Fitting a nanobody to a HicB family protein

How can a binder cover exposed greasy side chains without burying the acidic ones beside them unpaired? That is the problem posed by this site on a HicB family protein from Sutterellaceae, where helix, strand and loop mix hydrophobic and negatively charged groups.

Target sequence: MTEIYQYPVKATPNGEGGFIGSFRDVPEALTEAESIEELKEMALDALVTSIDFYEEDGREFPAPSAPQPGELMIELPPEAVRRIKALEAR

Starting nanobody: QVQLQESGGGLVQAGGSLRLSCAASGNISSDDVMGWYRQAPGKEREFVAAIIGEVVTNYADSVKGRFTISRDNAKNTVYLQMNSLKPEDTAVYYCASIRPAYWGQGTQVTVSS

Structure prediction before any mutation:
């Protein structure tokens, strides 16, 4: 059984040597970072934090899209996946 | 606890402009994501725009180029400037904080043709 728990994040230069991270599937998960390596960490945190918002709102968490050129994949940890599945079962 | 109060809604002709405001009370950091959502009758609430800090923004494709989200951290207030309004923009508009998750009561925007 294959479950879709990787979300594409777009890294956009912020004009100061760093990057803005944004998710097409979860527009609330915005973040900034000083490098691509940091962006992966900050983007994961923003994505996981957004689950709280959907839980409070009572909405299903958005499904991930396939990546577009230049996007990075962010994989959710198992605990976050369990939270998303709980929202779907509501 | 945080309270969010929207204002600025109303009736406007297609092609017109409207500016929504969202005053926040309580402990909302300038580093938290704030956003605007909308809900038309019989439809799910949909994302409109989000902002972190005062500069980093994201928009739904349907409003990109027409709407601008902004934030005045000194006033703890978020704005939505809506230009080139269309009848399909008719909805109740909600301000939201994302973390912590709070919703305003909503303000009606009606765009007549």
């Amino acid at each position: 059984m294959t479950e879709i728990y990787q979300y594409p994040v777009k890294a956009t230069p912020n004009g100061e040597g760093g990057f803005i991270g944004s998710f097409r599937d979860v527009p609330e998960a915005l973040t900034e970072a000083e490098s691509i390596e940091e962006l992966k960490e900050m983007a994961l945190d923003a994505l996981v934090t957004s689950i709280d918002f959907y839980e409070e709102d009572g909405r299903e968490f958005p499904a991930p899209s396939a990546p577009q050129p230049g996007e990075l994949m962010i994989e959710l940890p198992p605990e976050a996946v369990r939270r998303i599945k709980a929202l779907e079962a509501r | 606890q945080v309270q969010l109060q929207e204002s600025g809604g109303g009736l406007v002709q297609a092609g017109g402009s409207l500016r929504l405001s969202c005053a926040a009370s309580g402990n909302i950091s300038s580093d938290d994501v704030m956003g605007w959502y909308r809900q038309a009758p019989g439809k799910e609430r949909e994302f409109v725009a989000a902002i972190i800090g005062e500069v980093v923004t994201n928009y739904a494709d349907s409003v990109k180029g027409r709407f601008t989200i902004s934030r005045d951290n000194a006033k703890n207030t978020v704005y939505l400037q809506m230009n080139s309004l269309k009848p399909e923009d008719t909805a109740v508009y909600y301000c939201a904080s994302i973390r912590p998750a709070y919703w305003g009561q909503g303000t009606q925007v009606t765009v007549s043709s």

Residues are numbered sequentially along each chain, not by an antibody scheme. All structures and binding outcomes here come from prediction, and none is measured.

At the start, the binder's CDR2 lies over target L30, while its CDR3 and framework surround target F53. Framework Y37 hydrogen-bonds to target E28, and framework R45 forms a salt bridge with target D57. Each mutant is built on the best design so far and compared with it.

Q: Binder E54, in CDR2, makes no lasting contact with the target. Could E54->T boost predicted affinity?

A: No, binding likely stays level. Threonine finds no partner either, so this charge seems to matter little. The starting design stays.

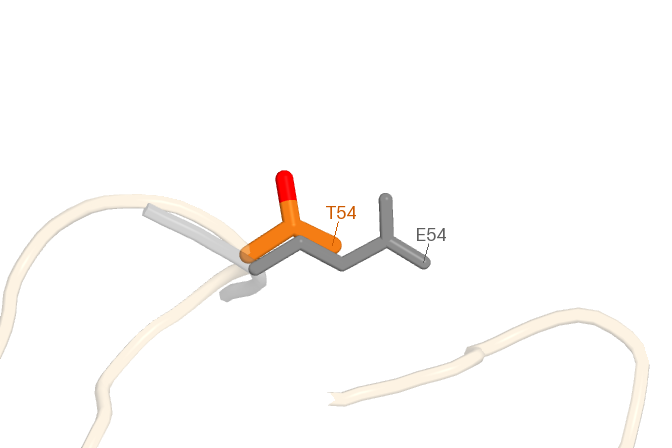
E54->T, with no target residue near enough to draw; close-ups show old side chains in gray, new ones in orange and target residues in blue. In every panel, a dashed line is a polar contact in that particular model; the discussion ignores those that don't recur across predictions.

Q: Binder V33 in CDR1 grazes target E28 and L30, and I51 in CDR2 grazes L30. Rank V33->I with I51->F against the best design so far: which is predicted to bind more strongly?

A: The best design so far, by a wide margin. The mutant has no reliable pose, so its contacts are unknown. Both side chains grow and might disturb the loops, but their effects cannot be separated.

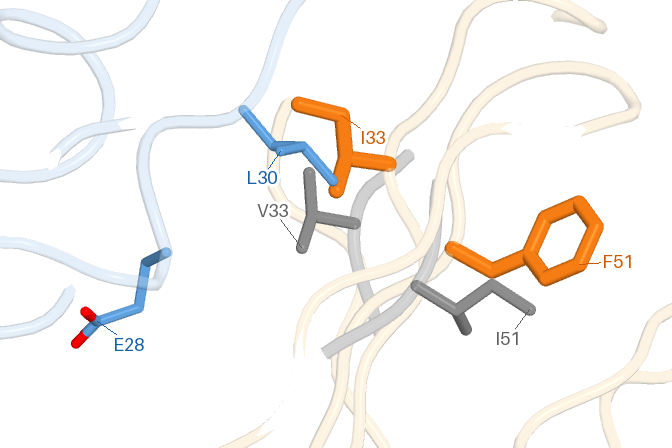
V33->I and I51->F with target E28 and L30.

Q: Binder S97, in CDR3, only brushes target F53. Does S97->D, together with V33->I beside target E28 and L30, weaken or strengthen predicted binding?

A: It weakens it, and no dependable complex emerges. An added negative charge may suit this acidic site poorly, though V33->I now appears in two weaker mutants and could be responsible.

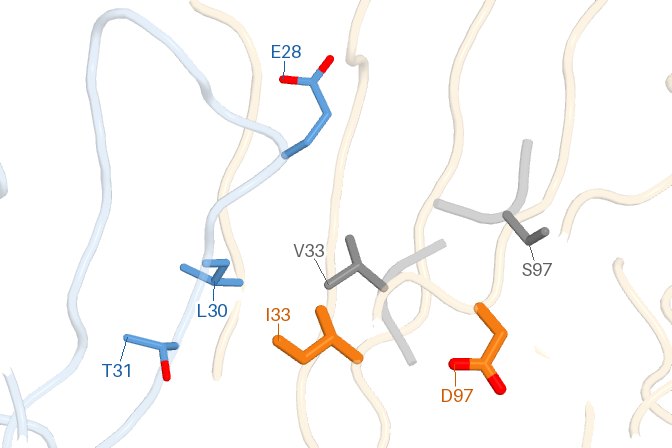
V33->I and S97->D with target E28, L30 and T31.

Q: Binder N58, in CDR2, hydrogen-bonds to the backbone of target P27 and rests against P27 and L30. Binder I98, in CDR3, lies against target E28 and F53, and I51 skims L30. Could I51->L, N58->S and I98->Y boost predicted affinity?

A: No, they likely reduce it, and the pose is uncertain. Serine may be too short to cover P27, or tyrosine too large for the space beside F53.

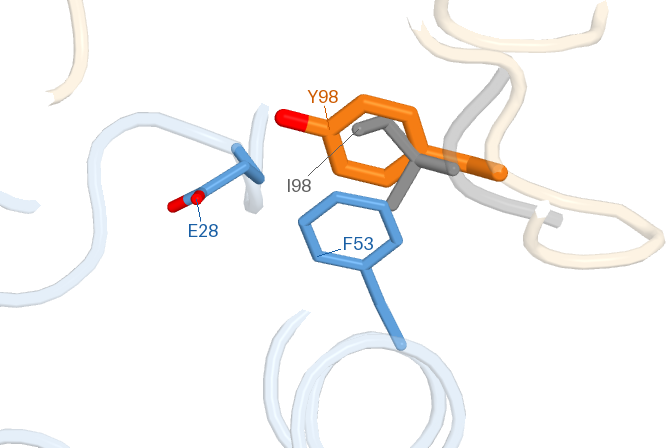
I98->Y with target E28 and F53, the mutant overlaid on the earlier pose.

Q: Binder I52, in CDR2, presses on target L30, with N58 at target P27 and L30 and I98 at E28 and F53. How does I52->T, N58->D and I98->L rank against the best design so far?

A: The mutant is predicted to bind far more weakly and has no trustworthy pose. Threonine offers L30 less hydrophobic cover, aspartate brings charge near an acidic loop, and leucine branches differently from isoleucine. Any of these could contribute.

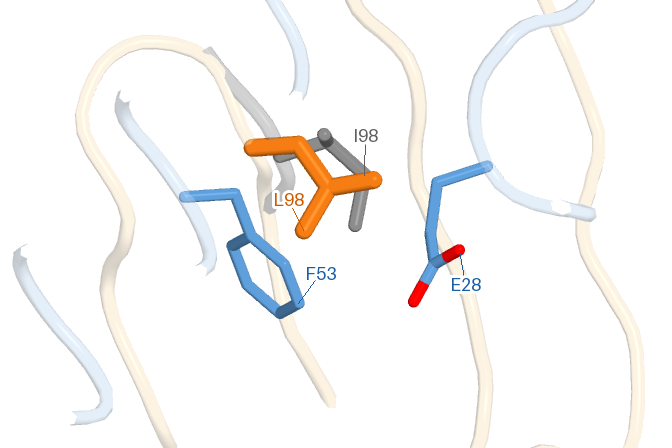
I98->L with target E28 and F53, the mutant overlaid on the earlier pose.

Q: Binder T57, in CDR2, grazes target L30, while I98 meets target E28 and F53. Does T57->M with I98->F weaken or strengthen modelled binding?

A: It weakens it greatly, leaving the placement unresolved. Tyrosine, leucine and phenylalanine at 98 have all accompanied losses. This suggests that isoleucine's shape matters, although it is never changed alone.

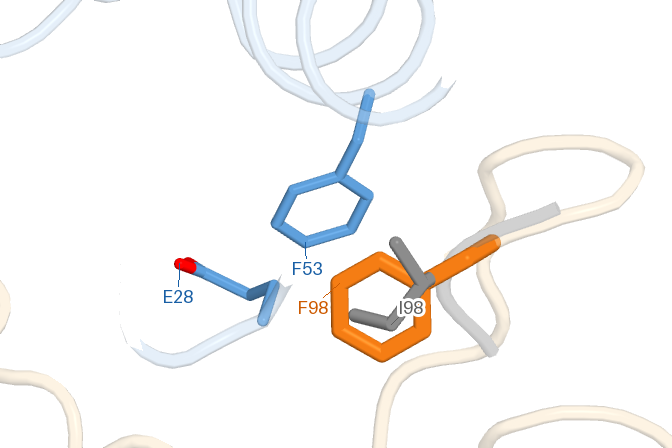
I98->F with target E28 and F53, the mutant overlaid on the earlier pose.

Q: Binder V33 lightly touches target E28 and L30, and N58 bonds to the target's P27 backbone. Could V33->F with N58->L boost predicted affinity?

A: No, it likely falls sharply, with no credible pose. A ring at 33 may crowd the target's loop, and a leucine side chain cannot hydrogen-bond. This pair alone cannot show which matters.

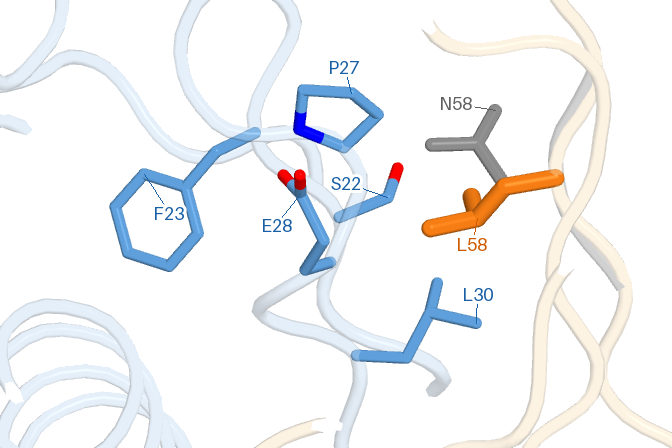
N58->L with target S22, F23, P27, E28 and L30, the mutant overlaid on the earlier pose.

Q: Binder R99, in CDR3, lies against target T49 and hydrogen-bonds to it, while N58 holds target P27. Which is expected to bind more strongly, the best design so far or N58->L with R99->L?

A: The best design so far, by a long way. The mutant cannot be placed reliably. Giving up two hydrogen-bonding side chains and a positive charge may be too costly against an acidic surface.

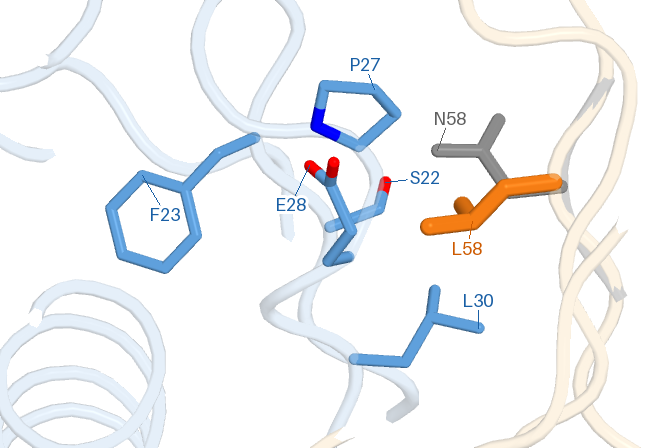
N58->L with target S22, F23, P27, E28 and L30, the mutant overlaid on the earlier pose.

Q: Binder I52 contacts only target L30. Does I52->L weaken or strengthen predicted binding?

A: It strengthens it greatly. L52 keeps L30 and also reaches target T31. Elsewhere, framework F47 gains contact with target E28, and binder R99 forms a salt bridge with target D45. Leucine is the same size as isoleucine but branches farther from the backbone, which probably seats CDR2 better. This mutant becomes the best design so far.

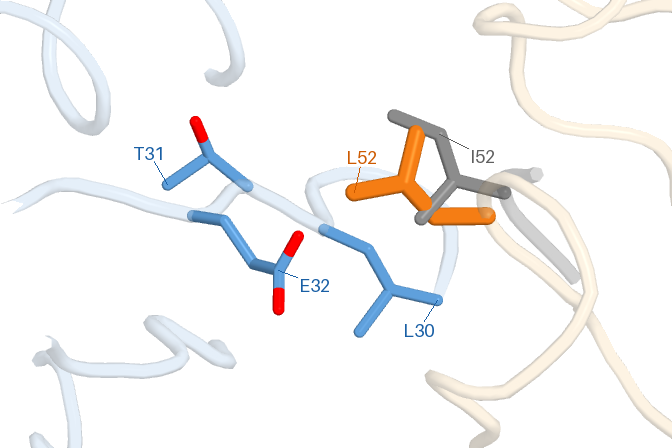
I52->L with target L30, T31 and E32.

Q: In CDR3, binder A101 touches target F53 and E56. Neither its neighbour P100 nor E54 in CDR2 makes steady contact. Could E54->T, P100->T and A101->I boost predicted affinity?

A: Yes, they likely do. I101 spans target D52, F53 and E56, while both threonines remain free of the target. Binder V33 settles against target L30, and framework W103 loses its packing against target D57. Fuller coverage of the helix by I101 is a plausible cause, but replacing proline could also relax the loop. All three mutations carry forward.

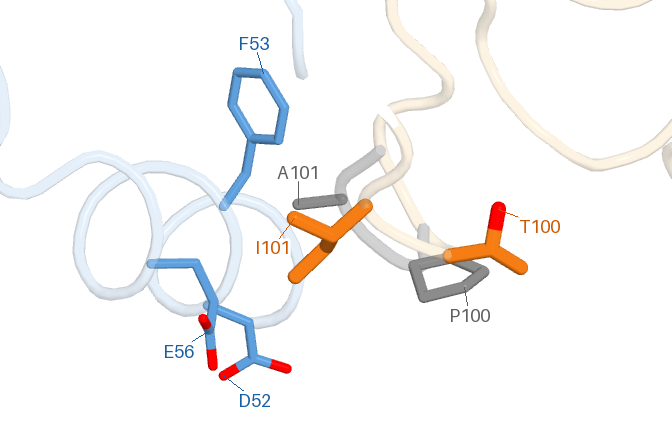
A101->I and P100->T with target D52, F53 and E56.

Q: Binder L52 lies on target L30 and T31, and T57 brushes L30. Rank L52->F with T57->P against the best design so far: which looks stronger in prediction?

A: The best design so far. F52 extends to target E32, but P57 loses touch with the target and binder V56 leaves L30. The ring or the rigid proline may shift CDR2, so a longer reach need not mean a better fit.

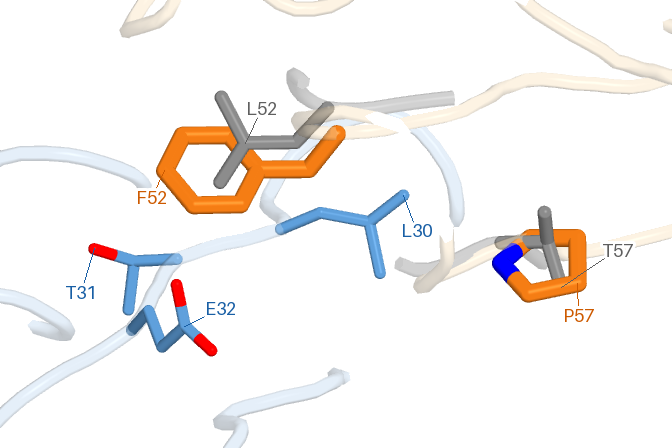
L52->F and T57->P with target L30, T31 and E32.

Q: Binder V56, in CDR2, nestles among target I20, L30 and E32. Binder T57 grazes L30, and S97 grazes target F53. Does V56->F with T57->M and S97->L weaken or strengthen modelled binding?

A: It weakens it. F56 retains only I20, M57 makes no steady contact, and L97 still just grazes F53. Binder E44 and R45 pick up target R59, and L52 picks up I20, but binder R99 loses its packing on T49 and I101 leaves E56. The binder seems to shift, perhaps because the ring fits poorly where valine sat.

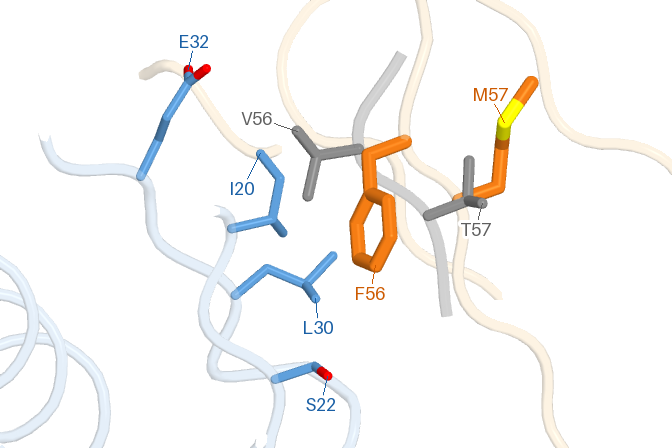
V56->F and T57->M with target I20, S22, L30 and E32.

Q: Binder I51 skims target L30, I98 meets E28 and F53, and I101 covers D52, F53 and E56. Could I51->W, I98->Y and I101->L boost predicted affinity?

A: No, it likely drops steeply, and no reliable pose remains. Aromatic rings at 51 and 98 again accompany a loss, possibly through crowding. The effect of L101 cannot be read separately.

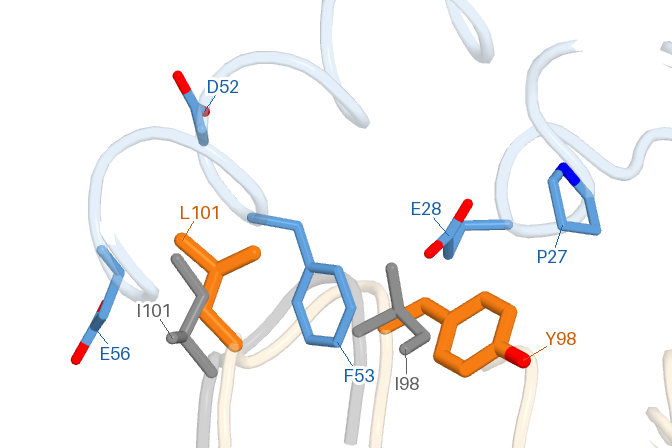
I101->L and I98->Y with target P27, E28, D52, F53 and E56.

Q: Binder R99 rests against target T49. How does R99->K rank against the best design so far?

A: Their predicted binding looks equivalent. K99 also rests on T49, so a long, positively charged side chain of either kind seems to serve. The mutation is not kept at this step.

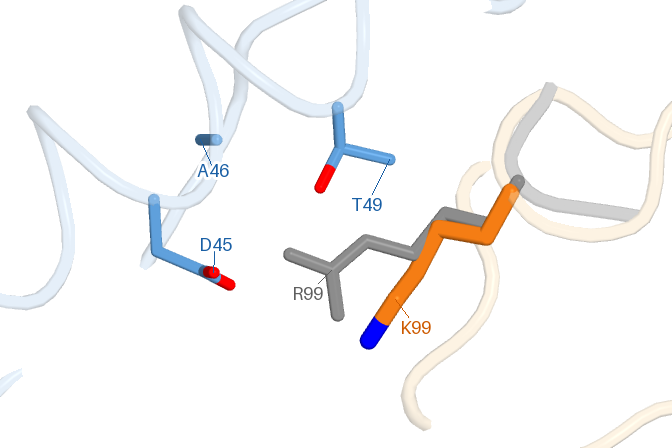
R99->K with target D45, A46 and T49.

Q: Binder N58 contacts target P27 and L30 and hydrogen-bonds to the P27 backbone. Does N58->L alone weaken or strengthen predicted binding?

A: Neither; it holds steady, and N58 stays. Leucine gives up the hydrogen bond but touches target S22, P27 and L30. Meanwhile, binder V33, F47 and V56 lose contact with target L30, E28 and E32, respectively. Gains and losses may cancel. The earlier losses with N58->L may therefore reflect its partner mutations or the older background.

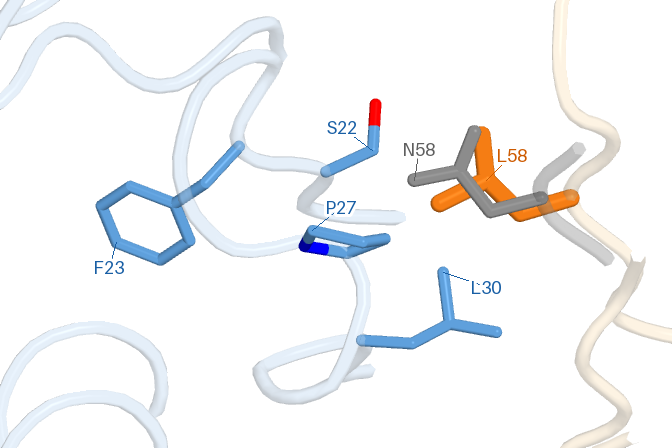
N58->L with target S22, F23, P27 and L30.

Q: Binder V56 sits among target I20, L30 and E32, and R99 lies on target T49. Could V56->I with R99->K boost predicted affinity?

A: Yes, it likely does, and both mutations are kept. Each new residue touches the same partners as before, so the contacts alone do not explain the gain. Since R99->K by itself is level, V56->I is the probable source. Its extra carbon may fill the space more snugly.

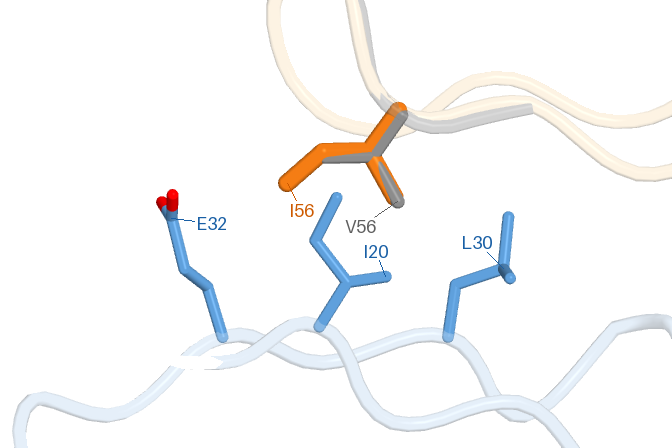
V56->I with target I20, L30 and E32.

This last mutant is the best overall, carrying I52->L, E54->T, V56->I, R99->K, P100->T and A101->I. It has a confidently modelled interface and is predicted to bind far more strongly than the starting design.

Final nanobody: QVQLQESGGGLVQAGGSLRLSCAASGNISSDDVMGWYRQAPGKEREFVAAILGTVITNYADSVKGRFTISRDNAKNTVYLQMNSLKPEDTAVYYCASIKTIYWGQGTQVTVSS

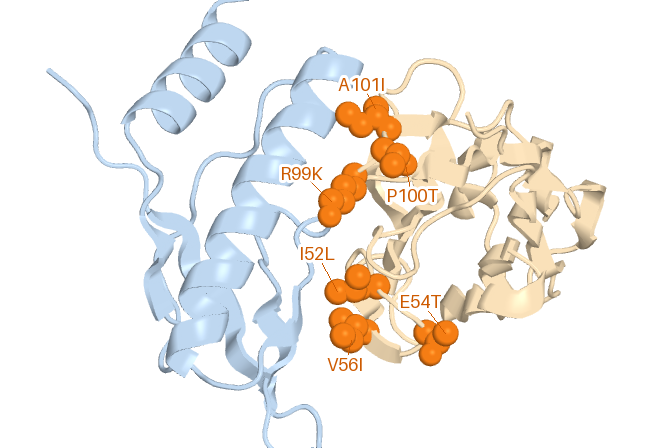
The final complex, with the target in pale blue, the binder in pale orange and side chains that differ from the start as orange spheres.

For this target, the predictions favor medium-sized, branched hydrophobic side chains on two patches. Around target I20, L30, T31 and E32, they favor leucine at binder 52 and isoleucine at 56, with V33 alongside. Around target F53, they favor isoleucine at binder 98 and probably 101, supported by A96, Y37 and W103.

The modelled interface also keeps polar partners for the acids, with binder Y37 at target E28 and R45 at D57, while binder F47 covers P27 and E28. Binder 99 accepts arginine or lysine against target T49, and 58 accepts asparagine or, in the improved background, leucine. Binder 54 and 100 make no steady contact.

The predictions discourage aromatic rings at binder 33, 51, 52, 56 and 98, and aspartate at 58 or 97. These warnings are tentative, because each of those mutations comes with others.